# Fitting a nanobody to a Streptomyces STAS/SEC14 domain

A tryptophan on a helix near the C-terminus is the landmark of this site on a STAS/SEC14 domain-containing protein from Streptomyces. The binder is a nanobody (VHH). All structures and binding outcomes here are computed predictions, not measurements.

Target sequence: MAGSARARIIALAGRRSWIVVEGRLPRSAAPYLSAVLRERCGQQAVVFLDLRQAQLSGAQEPRGAFLPDGPRVFHVMAEEPWRSLLARDRRVRWHGCAEEAWQAWCSGP

Starting nanobody: QVQLVESGGGLVQAGGSLRLSCTASGRTSSIYEMAWFRQAPGKERDRVSAIDWFGNLKWYHDSVKGRFTISRDNAKNTVYLQMNSLKPEDTAVYYCAAMTLADSTPTSGSAYWGQGTQVTVSS

This is the structural model for those sequences.
Amino acid sequence: MAGSARARIIALAGRRSWIVVEGRLPRSAAPYLSAVLRERCGQQAVVFLDLRQAQLSGAQEPRGAFLPDGPRVFHVMAEEPWRSLLARDRRVRWHGCAEEAWQAWCSGP
Amino acid sequence: QVQLVESGGGLVQAGGSLRLSCTASGRTSSIYEMAWFRQAPGKERDRVSAIDWFGNLKWYHDSVKGRFTISRDNAKNTVYLQMNSLKPEDTAVYYCAAMTLADSTPTSGSAYWGQGTQVTVSS
Repeated sequence: MAGSARARIIALAGRRSWIVVEGRLPRSAAPYLSAVLRERCGQQAVVFLDLRQAQLSGAQEPRGAFLPDGPRVFHVMAEEPWRSLLARDRRVRWHGCAEEAWQAWCSGP
Repeated sequence: QVQLVESGGGLVQAGGSLRLSCTASGRTSSIYEMAWFRQAPGKERDRVSAIDWFGNLKWYHDSVKGRFTISRDNAKNTVYLQMNSLKPEDTAVYYCAAMTLADSTPTSGSAYWGQGTQVTVSS
């Protein structure tokens, strides 16, 4: 594999999970990330996703499907280029830091 | 695998203060969050405040924000809820909860609950 990324679940409560993705994704990042997330959280209603330490390898297809079907909402912590790449997914809610995302986590659903 | 012991409840007049304590024991390395919930008669159990296991991220329900403070003593595996400016509507049984990840394959989490401690705020 060209990439070295890992996805870790660091919290689970009811139908929500908090996932951290770290490391370098392969060049075809969309199918990789979608498959990994489907396995970790495809059955969850709400996913908190920290991509701040997830590195892309080169240019990505702008219309790539990075996030799996299943979850209703993704609370995403990320910067560019992730914000541009995920901009079309209407399930995404952006957070600037862990403290902001924590407020949403605790307020749930 | 996790046991929680609460203390500090009681009867207090409106405007008063109480400090709740919750000490975790057992397999505490699996805990990622500690929280306080409360349940008044005839009502559902509501989350009041939460703190992540390392003590860095704190949350408060809007109804208690500015009056209640959650804190953690890492050395004692103890979480505190300082409750100031108490109101009759704060009357409830307060429960400590610890949220954990499964040890072998974290596909679900478990919650562990204390026995509850009664807080009664009189007019």

Numbering is sequential along each chain, with no antibody scheme. Every replacement is in the nanobody, and each candidate is compared with the parent sequence, the best design up to that point.

## 1. Leu57Val/Gly109Asn

What does Leu57Val/Gly109Asn do to binding?

Prediction: Decline, and a steep one. In the parent, CDR2's Leu57 rests against target Ala98, Glu99 and Trp102, while CDR3's Gly109 grazes target Leu12. The candidate cannot be placed reliably. Shorter valine may cover the helix poorly, but either replacement could be responsible.

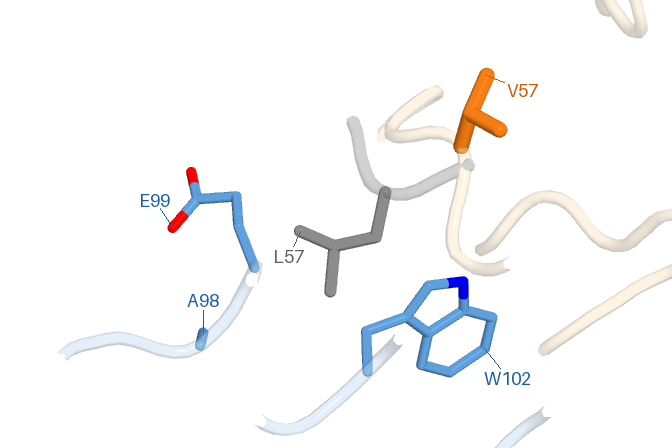
Leu57Val overlaid on the parent's pose near Ala98, Glu99 and Trp102, with the old side chain gray, the new one orange and target residues blue. Only one of the repeated predictions is pictured each time, with dashes for its possible hydrogen bonds; only those that persist from model to model count as bonds in the text.

## 2. Leu57Trp/Trp59Ser

Would Leu57Trp/Trp59Ser make a stronger or weaker binder?

Prediction: Much weaker. The parent's Trp59, also in CDR2, lies against target Gln103, Cys106 and Ser107 and hydrogen-bonds to Ser107. Serine gives up that broad ring, while tryptophan adds bulk at 57. No dependable pose emerges to distinguish the effects.

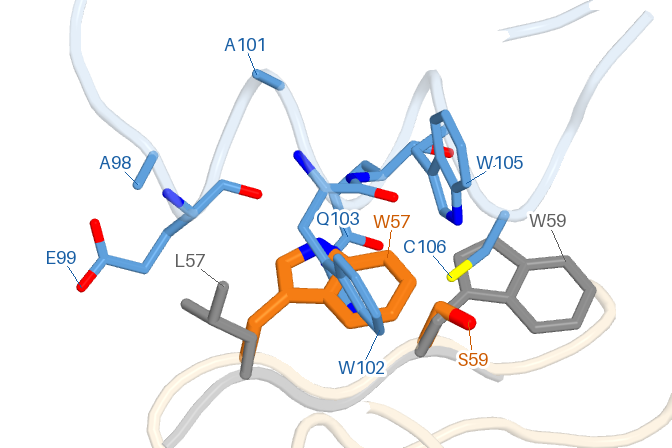
Leu57Trp/Trp59Ser overlaid on the parent's pose near target Glu99, Trp102, Gln103 and Cys106.

## 3. Gly55Glu/Thr107Phe

How does Gly55Glu/Thr107Phe stack up against the parent sequence on binding?

Prediction: Ahead of it. In CDR3, Thr107 only brushes target Leu12, whereas Phe107 settles against target Ile9. In CDR2, Gly55 has no lasting contact and Glu55 just reaches target Ala98. The new hydrophobic pairing is a plausible cause, though it is not tested alone. Both replacements enter the parent sequence.

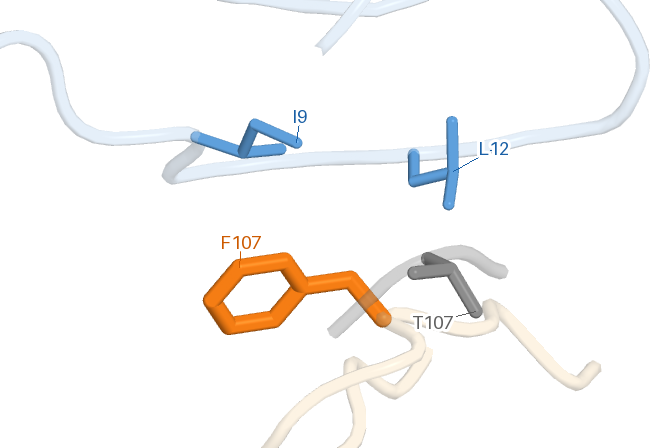
Thr107Phe beside target Ile9 and Leu12.

## 4. Glu33Met/Phe107Ser

Is Glu33Met/Phe107Ser a gain, a loss or neutral for binding?

Prediction: A large loss. CDR1's Glu33 normally leans on target Trp102 and hydrogen-bonds to target Trp105. Methionine lacks its carboxylate, and Ser107 lacks the ring that meets target Ile9. Either could explain why the binding mode becomes uncertain.

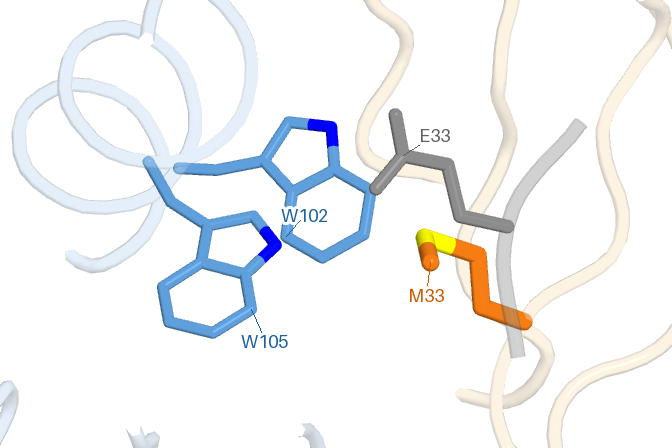
Glu33Met beside target Trp102 and Trp105.

## 5. Trp53Gly/Gly109Ser

What is the effect of Trp53Gly/Gly109Ser on binding?

Prediction: Neutral. Neither tryptophan nor glycine at CDR2 position 53 holds a steady contact. Ser109 sits closer against target Leu12 than glycine does and hydrogen-bonds to its backbone, yet the pair brings no net benefit. The parent stays.

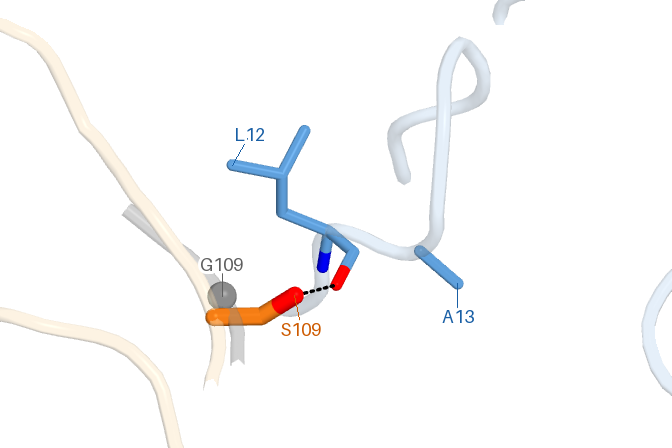
Gly109Ser beside target Leu12 and Ala13.

## 6. Leu57Ala/Trp59Tyr

Which word describes the binding consequence of Leu57Ala/Trp59Tyr?

Prediction: Decline, a severe one. Alanine removes most of the side chain that meets target Ala98, Glu99 and Trp102. Tyrosine keeps a ring at 59 but relocates the donor available to target Ser107. The candidate finds no convincing placement, perhaps because both helix contacts are disturbed.

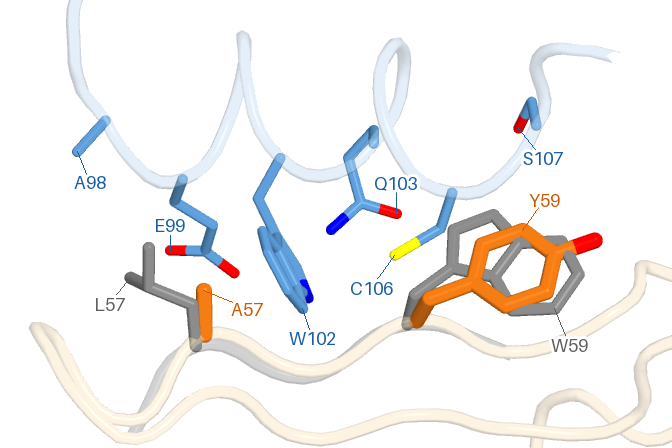
Leu57Ala/Trp59Tyr overlaid on the parent's pose near target Ala98, Trp102, Cys106 and Ser107.

## 7. Leu57Phe/Phe107Leu

Would you call Leu57Phe/Phe107Leu a stronger or weaker binder?

Prediction: Neither; it is comparable to the parent. Phe57 keeps leucine's contacts with target Ala98, Glu99 and Trp102, including a backbone hydrogen bond to Trp102. Leu107 still meets target Ile9. These two hydrophobic side chains appear able to trade places, but the swap is not carried forward.

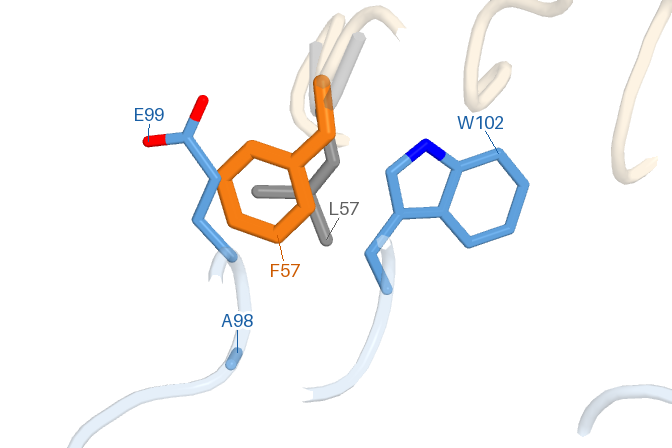
Leu57Phe beside target Ala98, Glu99 and Trp102.

## 8. Leu57Ile/Thr100Lys

Where does Leu57Ile/Thr100Lys stand against the parent on binding?

Prediction: Far behind it. Isoleucine, like valine, branches next to the backbone, which may fit the target helix poorly. Lysine, however, puts a long, charged side chain where CDR3's Thr100 skims target Leu12. Without a trustworthy pose, both remain suspects.

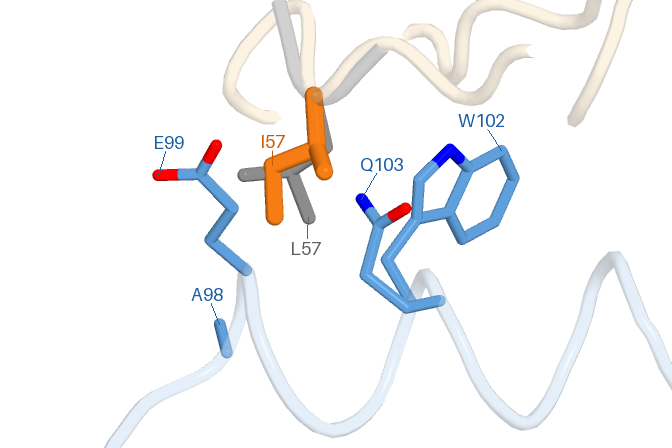
Leu57Ile overlaid on the parent's pose near target Ala98, Glu99, Trp102 and Gln103.

## 9. Glu33Asp/Gly109Ser

Should Glu33Asp/Gly109Ser be labelled gain, loss or neutral for binding?

Prediction: Loss, by a wide margin. Asp33 still touches target Trp102 but loses the hydrogen bond to target Trp105. Ser109 bonds to the target's Leu12 backbone, as it does without apparent harm in candidate 5. That points to aspartate, which has glutamate's charge but probably too little reach.

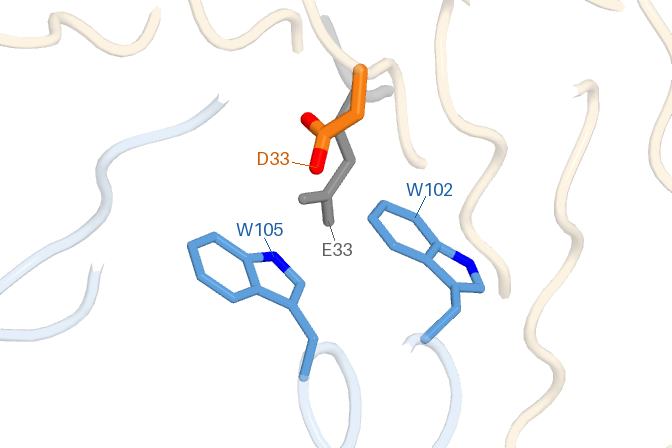
Glu33Asp beside target Trp102 and Trp105.

## 10. Tyr32Phe/Phe107Tyr

What effect does Tyr32Phe/Phe107Tyr have on binding?

Prediction: Strongly negative. The parent's Tyr32, in CDR1, lies along target Ala11 and Leu12 and hydrogen-bonds to the Leu12 backbone. The candidate removes its hydroxyl and adds one to the ring beside target Ile9. Losing a hydrogen-bonding group at 32 may be costly, but no reliable pose confirms this.

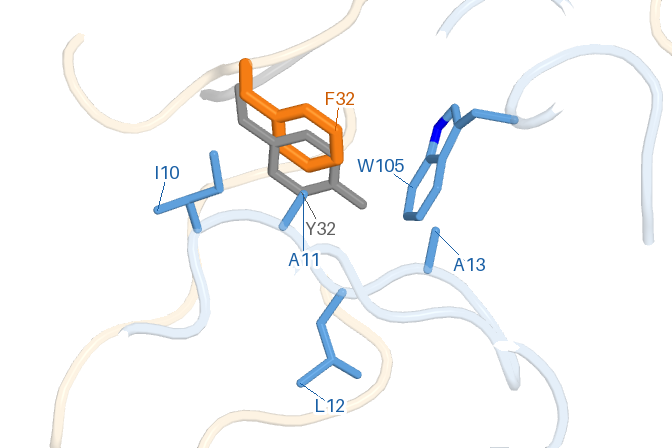
Tyr32Phe beside target Ile10, Ala11, Leu12 and Ala13.

## 11. Phe107Tyr/Gly109Tyr

What follows for binding from Phe107Tyr/Gly109Tyr?

Prediction: Decline. Tyr107 retains the contact with target Ile9. Tyr109 extends beyond glycine's reach across target Leu12, Ala13 and Gly14, bonding to the Gly14 backbone. Binder Glu55 gains a salt bridge to target Arg52 but nears like-charged target Asp50. These contacts do not clearly explain the drop. Because Tyr107 allows a pose here, Tyr32Phe looks the likelier problem in candidate 10.

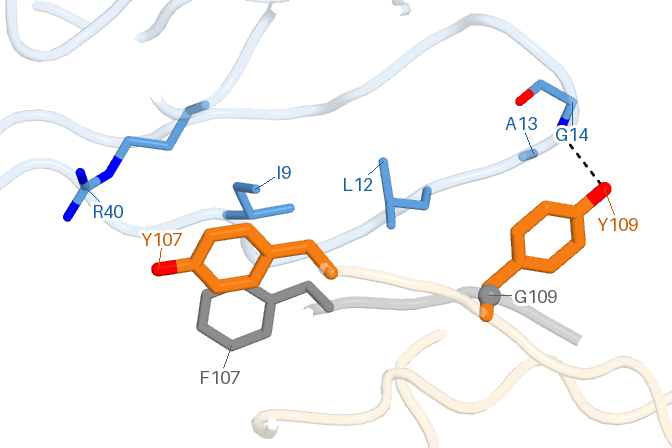
Phe107Tyr/Gly109Tyr beside target Ile9, Leu12, Ala13, Gly14 and Arg40.

## 12. Trp59Gly/Thr100Val

Does Trp59Gly/Thr100Val give a stronger or weaker binder?

Prediction: Far weaker, with no settled binding mode. Glycine removes the ring that covers target Gln103 and Cys106 and bonds to Ser107. Valine is about the size of Thr100, which hardly reaches target Leu12, so the missing tryptophan seems the likelier cause.

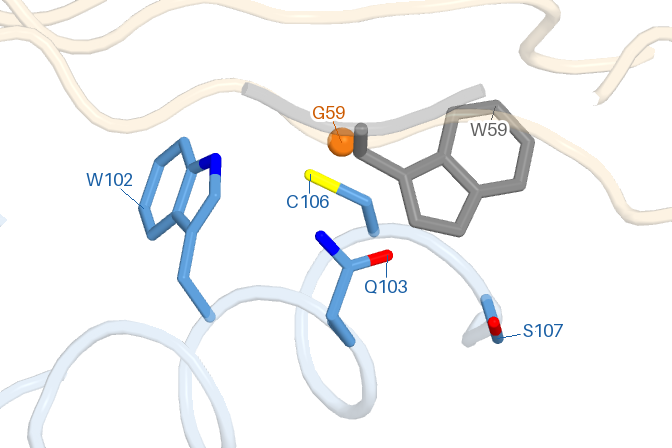
Trp59Gly beside target Trp102, Gln103, Cys106 and Ser107.

## 13. Glu55Asp/Phe107Met

How does Glu55Asp/Phe107Met compare with the parent on binding?

Prediction: Well behind it. Aspartate shortens a side chain that only just meets target Ala98, and methionine replaces the ring against target Ile9 with a flexible hydrophobic chain. The candidate has no credible placement, and the parent's contacts do not explain so large an effect.

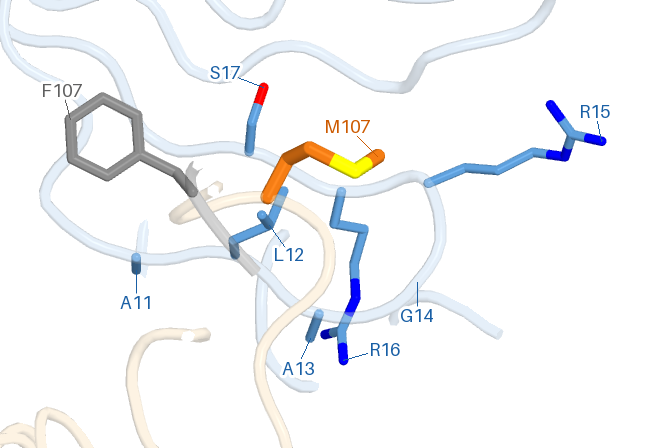
Phe107Met overlaid on the parent's pose, with target residues Ala11 through Ser17.

## 14. Leu57Met/Trp59Asn

Does Leu57Met/Trp59Asn count as a binding gain, a loss or neutral?

Prediction: A heavy loss. Methionine keeps position 57 hydrophobic. Asparagine can donate a hydrogen bond but cannot match tryptophan's surface against target Gln103 and Cys106. The pose is unresolved, and the result fits a need for bulk at 59 without clearing Met57.

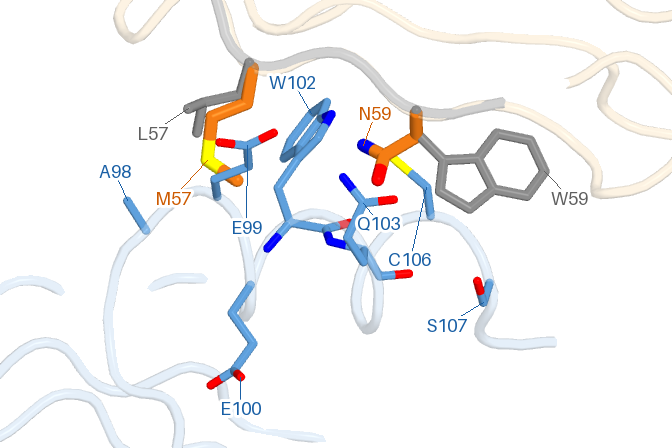
Leu57Met/Trp59Asn overlaid on the parent's pose near target Glu99, Trp102, Gln103 and Ser107.

## 15. Tyr32Ala/Trp59Met

What is the effect on binding of Tyr32Ala/Trp59Met?

Prediction: Sharply negative. The candidate gives up the ring along target Ala11 and Leu12 and the ring against target Gln103 and Cys106. Weakening both the strand and helix sides of the site may be why it cannot be positioned with confidence.

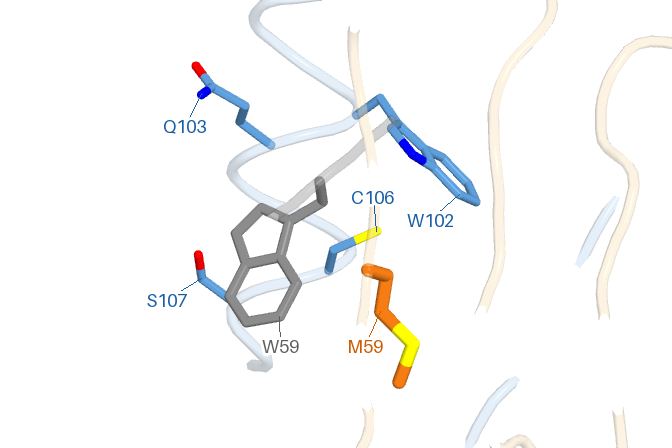
Trp59Met beside target Trp102, Gln103, Cys106 and Ser107.

## 16. Asp52Ser/Thr100Ala

What verdict sums up binding for Asp52Ser/Thr100Ala?

Prediction: Improvement, and a large one. In CDR2, Ser52 touches target Trp102 as aspartate does, but without a charge. Ala100 gives up threonine's faint contact with target Leu12. Meanwhile binder Tyr32 gains target Ile10, and binder Phe54 gains Ile10 and Ala11. Smaller side chains may let the loops settle closer, and serine may avoid the cost of burying a carboxylate. The credit cannot be divided, and both replacements enter the parent sequence.

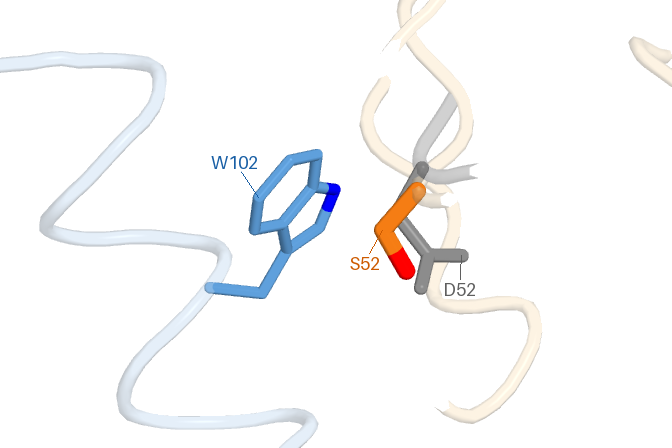
Asp52Ser beside target Trp102.

## 17. Leu57Asp/Ser108Asp

Would Leu57Asp/Ser108Asp bind more strongly or more weakly?

Prediction: Much more weakly. Asp57 puts a negative charge where leucine meets target Trp102 and acidic Glu99. Asp108 adds another where CDR3's serine brushes target Leu12. Repulsion and the cost of shedding water are plausible causes, though there is no firm pose to inspect.

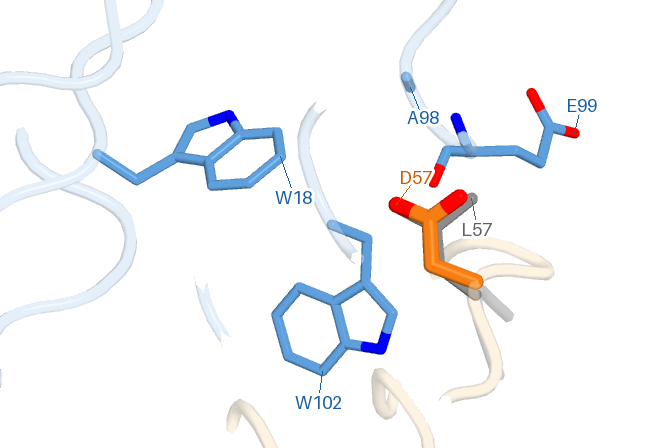
Leu57Asp overlaid on the parent's pose near target Trp18, Ala98, Glu99 and Trp102.

## What does this target want from a binder?

The best design overall is candidate 16, carrying Asp52Ser/Gly55Glu/Thr100Ala/Thr107Phe. It is predicted to bind far better than the starting nanobody, with a confidently modelled interface.

Final nanobody: QVQLVESGGGLVQAGGSLRLSCTASGRTSSIYEMAWFRQAPGKERDRVSAISWFENLKWYHDSVKGRFTISRDNAKNTVYLQMNSLKPEDTAVYYCAAMALADSTPFSGSAYWGQGTQVTVSS

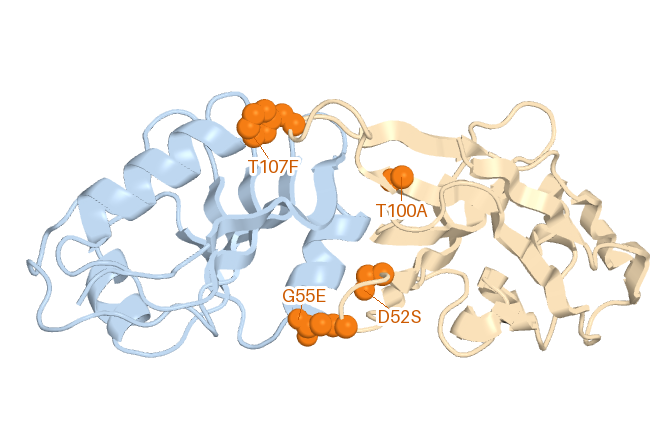
The final complex, with the target pale blue, the binder pale orange and side chains that differ from the start as orange spheres.

On the helix side, the predictions favor surrounding target Trp102 with binder Glu33, Ser52, Phe54 and Leu57. Position 33 appears to need a hydrogen-bond acceptor long enough to reach target Trp105. Position 57 suits leucine or phenylalanine, and the backbone there and at binder Lys58 bonds to target Trp102 and Gln103 respectively. Binder Trp59 supplies a broad ring and a hydrogen bond to target Ser107, and every candidate replacing it is predicted to bind far worse.

On the strand side, the predictions favor hydrophobic cover for target Ile9 through Leu12 from binder Tyr32, Phe54, Leu101 and Phe107, with Tyr32 also bonding to the Leu12 backbone. Leucine appears acceptable at 107, at least alongside Phe57. Small, uncharged residues are favored together at binder positions 52 and 100. Binder Glu55 pairs with target Arg52, though like charges remain between Glu55 and target Asp50, and between framework Arg47 and target Arg16.

The predictions argue against shortening Glu33, removing the hydroxyl of Tyr32, replacing Trp59, or putting small, beta-branched or acidic side chains at 57. They also give no reward for the added contacts at 109. Because every candidate carries paired replacements, these preferences for single positions remain inferences.